Nanobody substitutions against an Mrr domain protein

The target is a restriction endonuclease type IV Mrr domain-containing protein from Methylococcales, possibly just one domain of it.

Target sequence: MRPSAVRLFRECGIDVHEVYQNINVKRDGEGLELDLLVVNEKDAVAIECKNNLSIDDVNEHLARLDKIKRLMPRYKDNRILGAVAGMIIPDNVATYAIRKGLYVIGQNGDHLELRNESVFVPNVW

Starting nanobody, numbered sequentially along the chain: QVQLQESGGGLVQPGGSLRLSCAASGSTSSVYQYGWYRQDPGKGRELVALIIVGVIIKYAGSVKGRFTISRDNAKNTVYLEMSSLKPEDTAVYYCNAQRLIGRRSDEEFWGQGTQVTVSS

The predicted pose of the binder on its target:
Amino acid sequence: MRPSAVRLFRECGIDVHEVYQNINVKRDGEGLELDLLVVNEKDAVAIECKNNLSIDDVNEHLARLDKIKRLMPRYKDNRILGAVAGMIIPDNVATYAIRKGLYVIGQNGDHLELRNESVFVPNVW
Amino acid sequence: QVQLQESGGGLVQPGGSLRLSCAASGSTSSVYQYGWYRQDPGKGRELVALIIVGVIIKYAGSVKGRFTISRDNAKNTVYLEMSSLKPEDTAVYYCNAQRLIGRRSDEEFWGQGTQVTVSS
């Protein structure tokens, strides 16, 4: 159910001129598939959306984040932040993703809700 | 050094509206998060709203649907549009900025605050 998370991001005030969807790139025998990349000045947030977010999904996204600058060198001078989004996010999965330095975005009705506490410091890729 | 200056507070009747501004200056290019917090005397500061990399927004439950945080990148200014104000919104409102200084390390800055009073 990726389309509803993407639509909710857009409706929540994300600058649509800087949102890239369904990115597929291949470079030197490696590939990257990314649901969303939101770019605002020097920062970019790579977002992976799942209906039911799992630990494996988080690990796959972490591996994806490790490859972004190599596969998309146009972003080499950006700060890359990571996020995972889901309609169903078990507490243990949210805790794991937060510990790995990712933003965790859940759905509450028709709205997106950040699961991270205000003291959270994101990892930079 | 990041310096934050709040403005726009004041006295307003219940149901009224206010717009708070937070002008940021100094080394702002590494600021990844701005926020509004509020505080009653003798209590800790509570989160009102965050804006992260200009796009990810979080509101406290008590203000959702009534308050809107936004950022004007050209002016280095963060806004809090407050509507349907209630007496319980009375507080000193503080602007907060967090700047990345390492891979998992940041530095926090606060403004001096602006008083909002909602009273008949």
């Amino acid at each position: 159910m990726r389309p509803s998370a993407v639509r909710l991001f857009r409706e929540c005030g994300i600058d649509v001129h800087e949102v890239y969807q369904n990115i597929n790139v291949k470079r030197d025998g490696e590939g990257l598939e990314l649901d969303l990349l939101v770019v605002n000045e020097k920062d970019a947030v790579a977002i992976e959306c799942k209906n039911n977010l799992s630990i494996d999904d988080v690990n796959e996204h972490l591996a994806r984040l490790d490859k972004i600058k190599r596969l998309m060198p146009r972003y080499k001078d950006n700060r890359i932040l990571g996020a995972v989004a889901g309609m169903i996010i078990p507490d243990n999965v949210a805790t794991y993703a937060i510990r790995k330095g990712l933003y965790v975005i859940g759905q509450n009705g028709d709205h997106l809700e950040l699961r991270n506490e205000s003291v959270f410091v994101p990892n930079v890729w | 050094q990041v310096q934050l200056q709040e403005s726009g507070g004041g006295l307003v009747q219940p149901g009224g509206s206010l717009r708070l501004s937070c002008a940021a200056s100094g080394s702002t290019s590494s600021v990844y998060q701005y926020g509004w917090y509020r505080q009653d005397p003798g209590k800790g500061r509570e989160l009102v709203a965050l804006i992260i990399v200009g796009v990810i927004i979080k509101y406290a439950g008590s203000v959702k649907g009534r308050f809107t945080i936004s950022r004007d990148n050209a002016k280095n200014t963060v806004y809090l549009e407050m509507s349907s104000l209630k007496p319980e919104d009375t507080a000193v409102y503080y602007c907060n900025a967090q700047r990345l200084i390492g891979r998992r390390s940041d530095e926090e800055f606060w403004g001096q605050g602006t008083q909002v009073t909602v009273s008949s």

All structures and binding outcomes here are computed predictions, not measurements.

1. Q: Briefly, what does S30D in the binder's CDR1 do to predicted binding? A: It improves it. Ser30 only grazes the target's Arg79, whereas Asp30 forms salt bridges with both Arg79 and Lys42. Pairing an acid with these basic side chains appears to outweigh the loss of a backbone hydrogen bond from the binder's Ser29 to Arg79. This variant becomes the parent, the best design so far, on which the next trial is built.

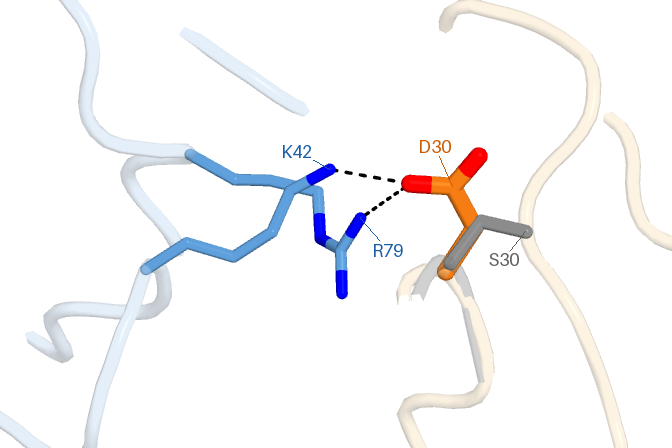
S30D beside the target's Lys42 and Arg79, with the old side chain in gray, the new one in orange and target residues in blue. Each close-up shows one of several predicted models, with close polar atoms joined by dashes; only those that persist from model to model count as bonds in the text.

2. Q: What is the predicted verdict on D30Q: a help, a hindrance, or neither? A: A major hindrance. The parent's Asp30 pairs with the target's Lys42 and Arg79, while the glutamine variant has no reliably modelled complex. Losing the charge probably matters, but serine is also neutral and does allow a complex, so glutamine's greater length may contribute. Asp30 stays.

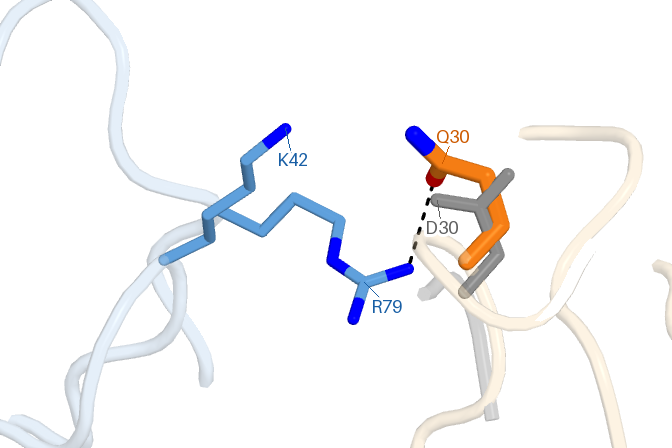
D30Q with the target's Lys42 and Arg79.

3. Q: Assume I56V is introduced in CDR2. Is binding predicted to drop? A: Yes, steeply. Ile56 rests against Leu114 on a target strand, and with valine the binder cannot be placed with confidence. Valine is just one carbon smaller, which suggests that this hydrophobic contact needs isoleucine's full reach. The parent keeps Ile56.

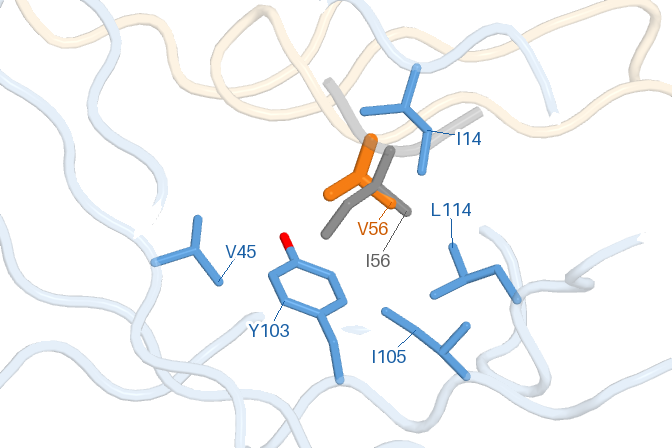
I56V among the target's Ile14, Val45, Tyr103, Ile105 and Leu114.

4. Q: In short, how does L100P in CDR3 affect predicted binding? A: It impairs it severely. Leu100 lies against the target's Arg79 and Val124, but no dependable binding arrangement emerges with proline. Proline has less reach and restricts the backbone, so it may both remove the contact and reshape the loop. Leu100 is retained.

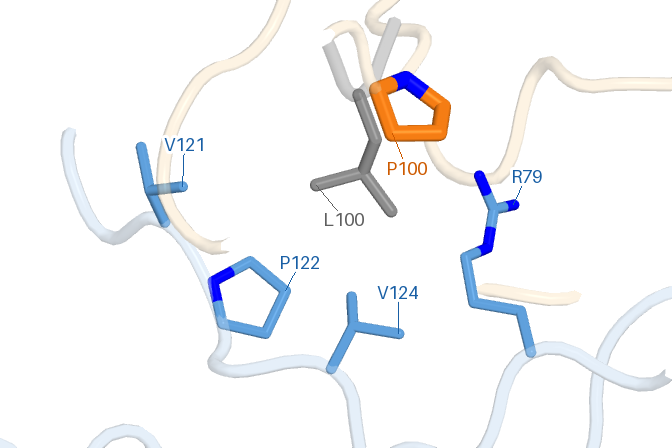
L100P with the target's Arg79, Val121, Pro122 and Val124.

5. Q: Is I52W in CDR2 expected to help binding, hinder it, or do neither? A: To hinder it greatly. Ile52 sits against Tyr103 on a target strand, whereas the tryptophan variant yields no trustworthy complex. Tryptophan is hydrophobic too, so the likelier difficulty is fitting its large, rigid rings into a space suited to isoleucine. The parent is unchanged.

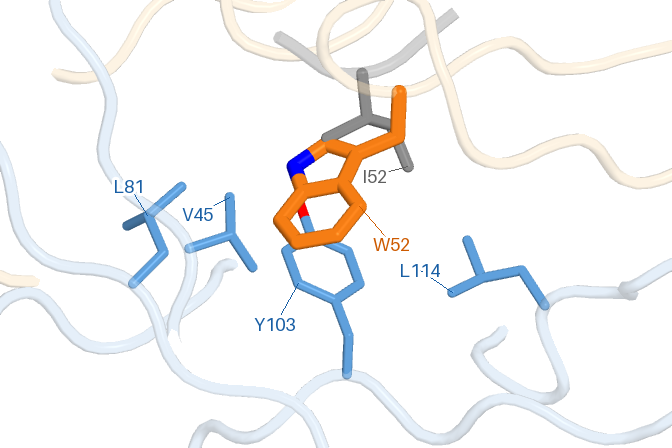
I52W among the target's Val45, Leu81, Tyr103 and Leu114.

6. Q: Suppose CDR1 carries V31R. Does predicted binding fall? A: Yes, sharply. Val31 only brushes the target's Asp43 and Arg79, and with arginine the binder's position becomes uncertain. Arginine could in principle pair with Asp43, but it also brings bulk and positive charge near Arg79, which may be the greater effect. Val31 stays.

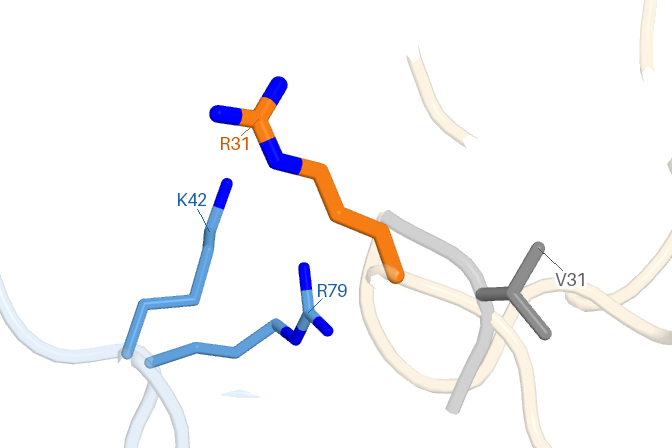
V31R, laid onto the parent's pose, with the target's Lys42 and Arg79.

7. Q: Briefly, S105E in CDR3 and predicted binding? A: No real effect. Ser105 makes only glancing contact with the target's Val121, and so does Glu105. The added acid finds no charged partner, and the position seems peripheral enough to accept a longer side chain. The substitution is not carried forward.

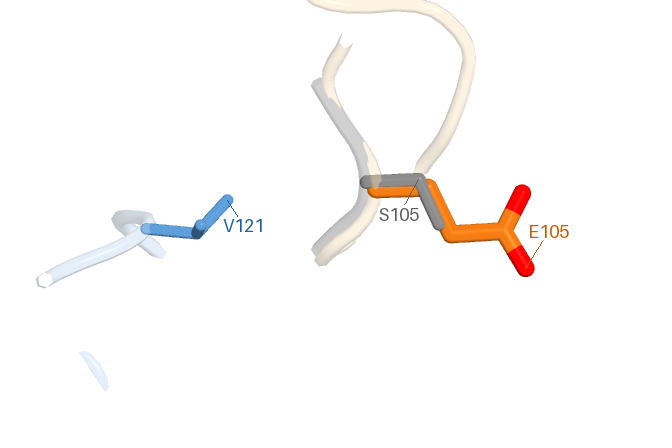
S105E beside the target's Val121.

8. Q: How is V31K in CDR1 predicted to fare: help, hindrance, or neither? A: It is a serious hindrance. Valine's light touch on the target's Asp43 and Arg79 gives way to a complex that cannot be reliably modelled. Lysine and arginine behave alike here, suggesting that a long, positive side chain is unwelcome near Arg79, though size and charge cannot be separated. The parent keeps valine.

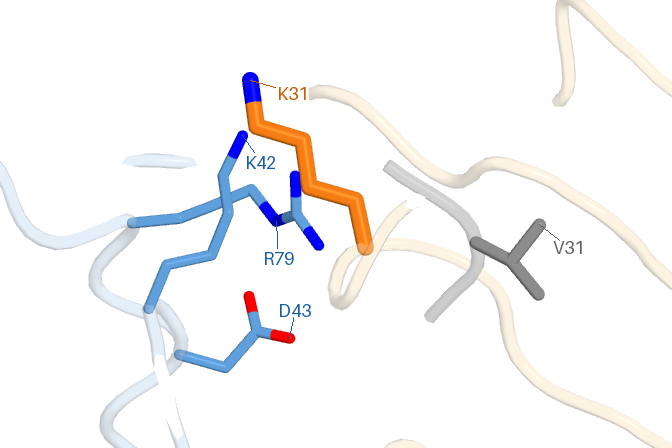
V31K, laid onto the parent's pose, with the target's Lys42, Asp43 and Arg79.

9. Q: Assume R99I is made in the binder's CDR3. Is binding predicted to drop? A: No, it is predicted to rise. Neither arginine nor isoleucine keeps a lasting contact with the target, so the effect is probably indirect, perhaps through the shape of CDR3. The binder's Leu100 now meets the target's Pro122, while its Arg104 gains contact with Gly101 and a backbone-to-backbone hydrogen bond with Pro122. In exchange, the binder's Asp30 loses its salt bridge to Arg79, and its Arg103 loses a backbone-to-backbone bond with Val124. The new parent is S30D+R99I.

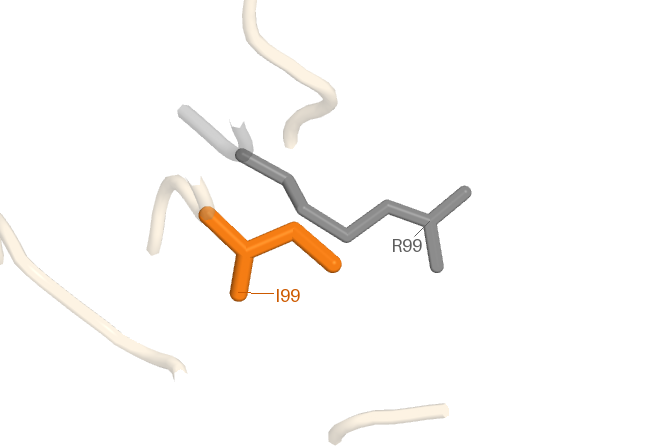
R99I, with no target residue near enough to draw.

10. Q: What does V53N in CDR2 do to predicted binding? A: It weakens it greatly. Val53 makes a backbone hydrogen bond to the target's Asn40 and nestles against Asp43 and Val45, all on strands. With asparagine, no convincing complex is found. A polar amide is probably a poor replacement for valine's compact, branched hydrocarbon. Val53 stays.

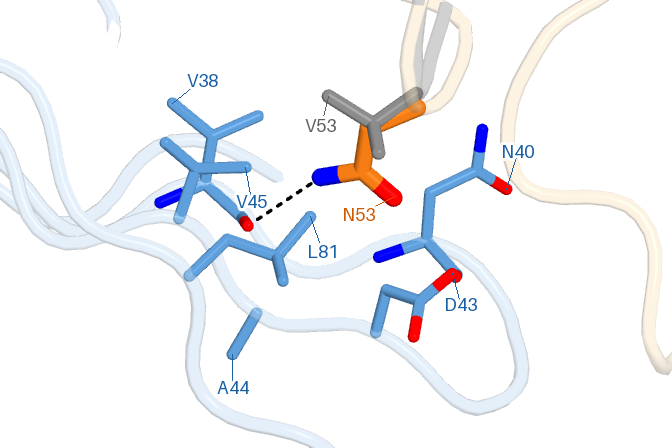
V53N among the target's Val38, Asn40, Asp43, Ala44, Val45 and Leu81.

11. Q: What is the prediction for V53L: a help, a hindrance, or neither? A: A large hindrance. Leucine keeps valine's contacts with the target's Asp43 and Val45 and also reaches Leu81, but the backbone hydrogen bond to Asn40 disappears. Elsewhere, the binder's Lys64 gains a salt bridge to Glu113 and its Arg103 regains the backbone bond with Val124, while its Arg104 loses contact with Gly101 and Pro122. The larger side chain may push the binder out of its close fit, so hydrophobicity alone seems insufficient here. The parent stands.

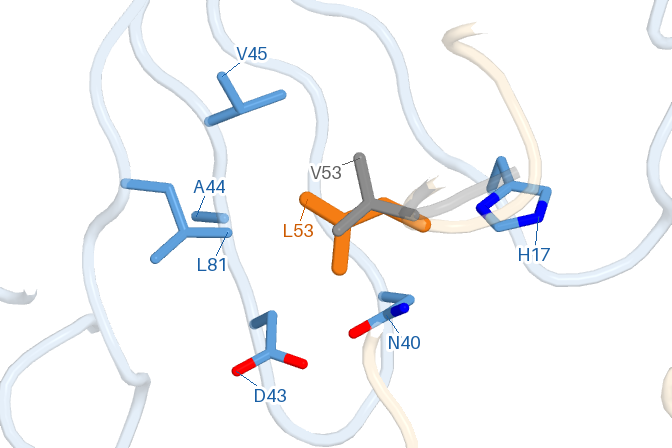
V53L among the target's His17, Asn40, Asp43, Ala44, Val45 and Leu81.

12. Q: Suppose Q98R is introduced in CDR3. Is binding expected to weaken? A: No, it is expected to strengthen. Gln98 has no persistent target contact, whereas Arg98 hydrogen-bonds to the backbone of Ser118 in a target loop. Arginine's length and hydrogen-bond donors plausibly let it span a gap that glutamine cannot. The binder's Ile57 also gains contact with Ile14, and its Arg103 recovers the backbone bond with Val124, although its Arg104 loses the one with Pro122. The parent becomes S30D+Q98R+R99I.

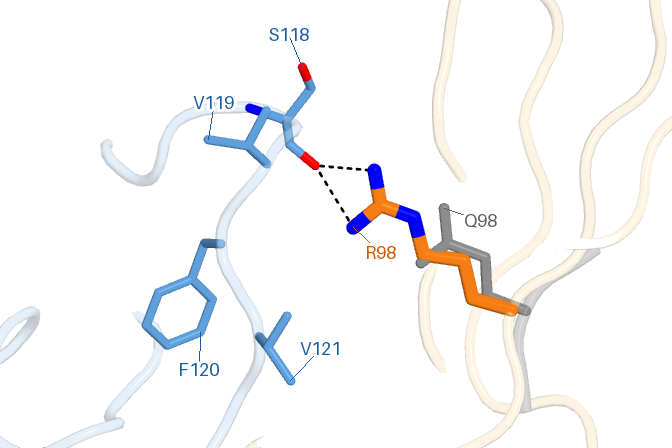
Q98R with the target's Ser118, Val119, Phe120 and Val121.

13. Q: Briefly, how does E108Q in CDR3 change predicted binding? A: Hardly at all. Neither glutamate nor glutamine engages the target steadily, so removing the charge breaks no salt bridge across the interface. The binder's Val55 loses contact with the target's Phe9, and its Arg103 loses the backbone bond with Val124, at no evident cost. Glu108 stays.

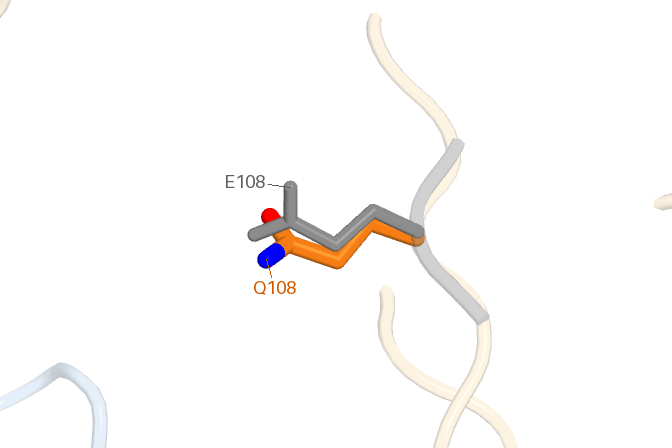
E108Q, with no target residue within drawing range.

14. Q: Is V53D in CDR2 predicted to be a help, a hindrance, or neither? A: A hindrance. Asp53 preserves valine's backbone hydrogen bond to the target's Asn40 and its contacts with Asp43 and Val45, but puts a negative charge close to Asp43. Repulsion is a likely cost, though the contacts do not explain why the setback is milder than asparagine's on the previous parent. Together, the replacements suggest that this site prefers both valine's shape and its nonpolar character. Val53 is kept.

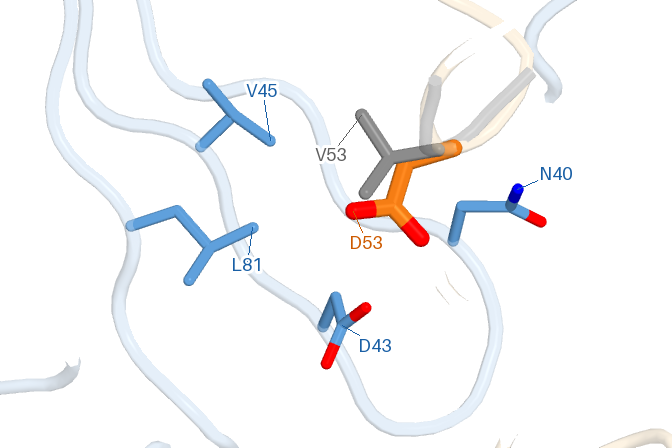
V53D with the target's Asn40, Asp43, Val45 and Leu81.

15. Q: Assume CDR3 carries I101T. Is binding predicted to drop? A: No, it is predicted to stay about level. Neither Ile101 nor the smaller, more polar Thr101 holds a contact with the target, which probably explains the tolerance. The binder's Val55 again slips away from the target's Phe9. The parent keeps Ile101.

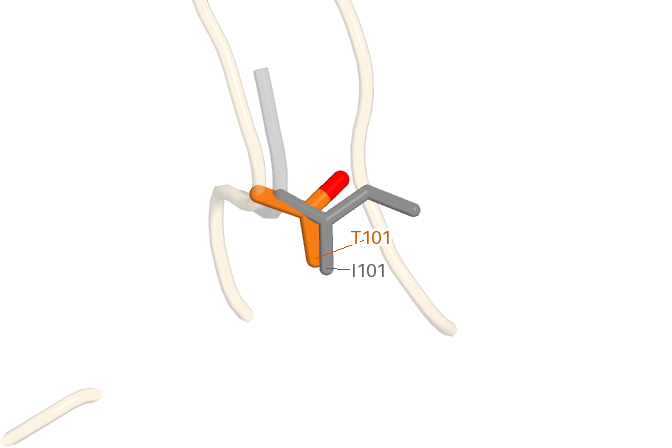
I101T, with no target residue close enough to show.

16. Q: In short, T28V in CDR1 and predicted binding? A: Essentially no effect. Valine swaps threonine's hydroxyl for a methyl group, and neither residue touches the target consistently. The binder's Val55 and Ile57 lose their respective contacts with the target's Phe9 and Ile14, suggesting that those contacts contribute little. Thr28 remains.

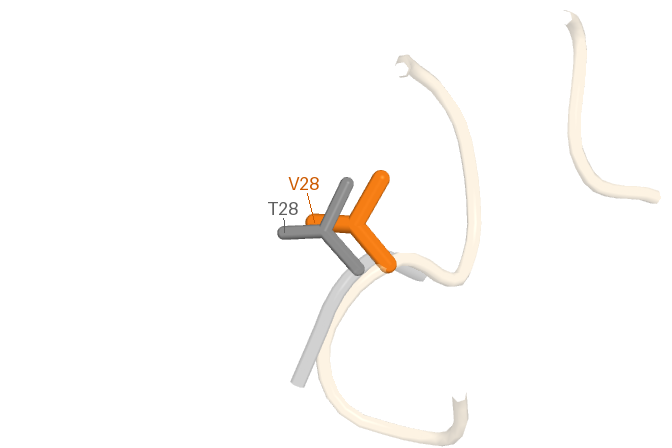
T28V, with no target residue near enough to appear.

17. Q: What is the predicted verdict on S29N in CDR1: help, hindrance, or neither? A: Neither, really. Serine and asparagine both just skim the target's Glu41, Lys42 and Arg79. Either small polar side chain seems to suit this charged edge, and the amide picks up no firm interaction. The parent keeps Ser29.

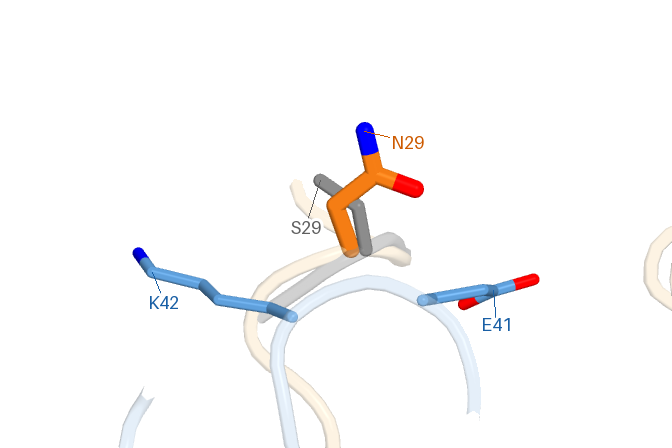
S29N beside the target's Glu41 and Lys42.

The best design overall is S30D+Q98R+R99I. It is predicted to bind far better than the starting nanobody, and its interface is modelled with confidence.

Final sequence: QVQLQESGGGLVQPGGSLRLSCAASGSTSDVYQYGWYRQDPGKGRELVALIIVGVIIKYAGSVKGRFTISRDNAKNTVYLEMSSLKPEDTAVYYCNARILIGRRSDEEFWGQGTQVTVSS

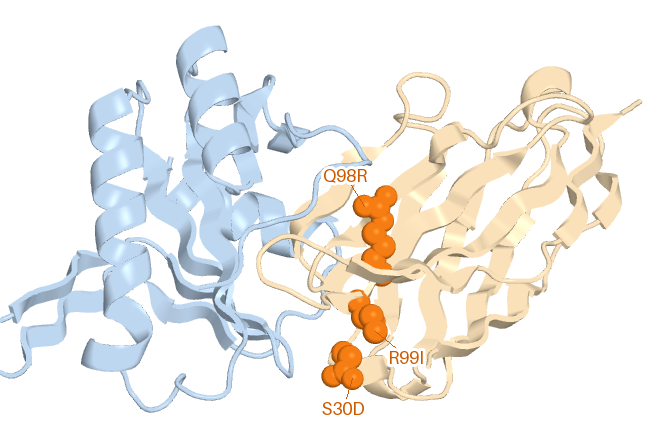
The whole final complex, with the target in pale blue, the binder in pale orange and side chains that differ from the start as orange spheres.

What does this target want from a binder? The predictions favor closely fitted aliphatic side chains in CDR2, facing the target's strands. In the final model, the binder's Ile52 meets Tyr103, its Val53 meets Asp43 and Val45 while bonding through its backbone to Asn40, and its Ile56 meets Tyr103, Ile105 and Leu114. The binder's Val55 extends this hydrophobic patch, and its Lys58 hydrogen-bonds to the backbone of Leu114 and Asn116, though neither position is varied here.

In CDR1, the predictions favor a short acid at position 30, which ends up with a salt bridge to the target's Lys42 and a backbone hydrogen bond to Arg79. In CDR3, they favor arginine at 98 to reach the backbone of the target's Ser118, isoleucine over arginine at 99 for an apparently indirect benefit, and leucine at 100 against the target's Arg79, Pro122 and Val124. The binder's Arg103, Arg104 and Asp106, also untested, add contacts along the target's C-terminal stretch.

On the binder, the predictions argue against glutamine at 30, long basic residues at 31, tryptophan at 52, asparagine, leucine or aspartate at 53, shortening 56 to valine, and proline at 100. Positions 28, 29, 101, 105 and 108 each tolerate the substitution tried, without a predicted gain.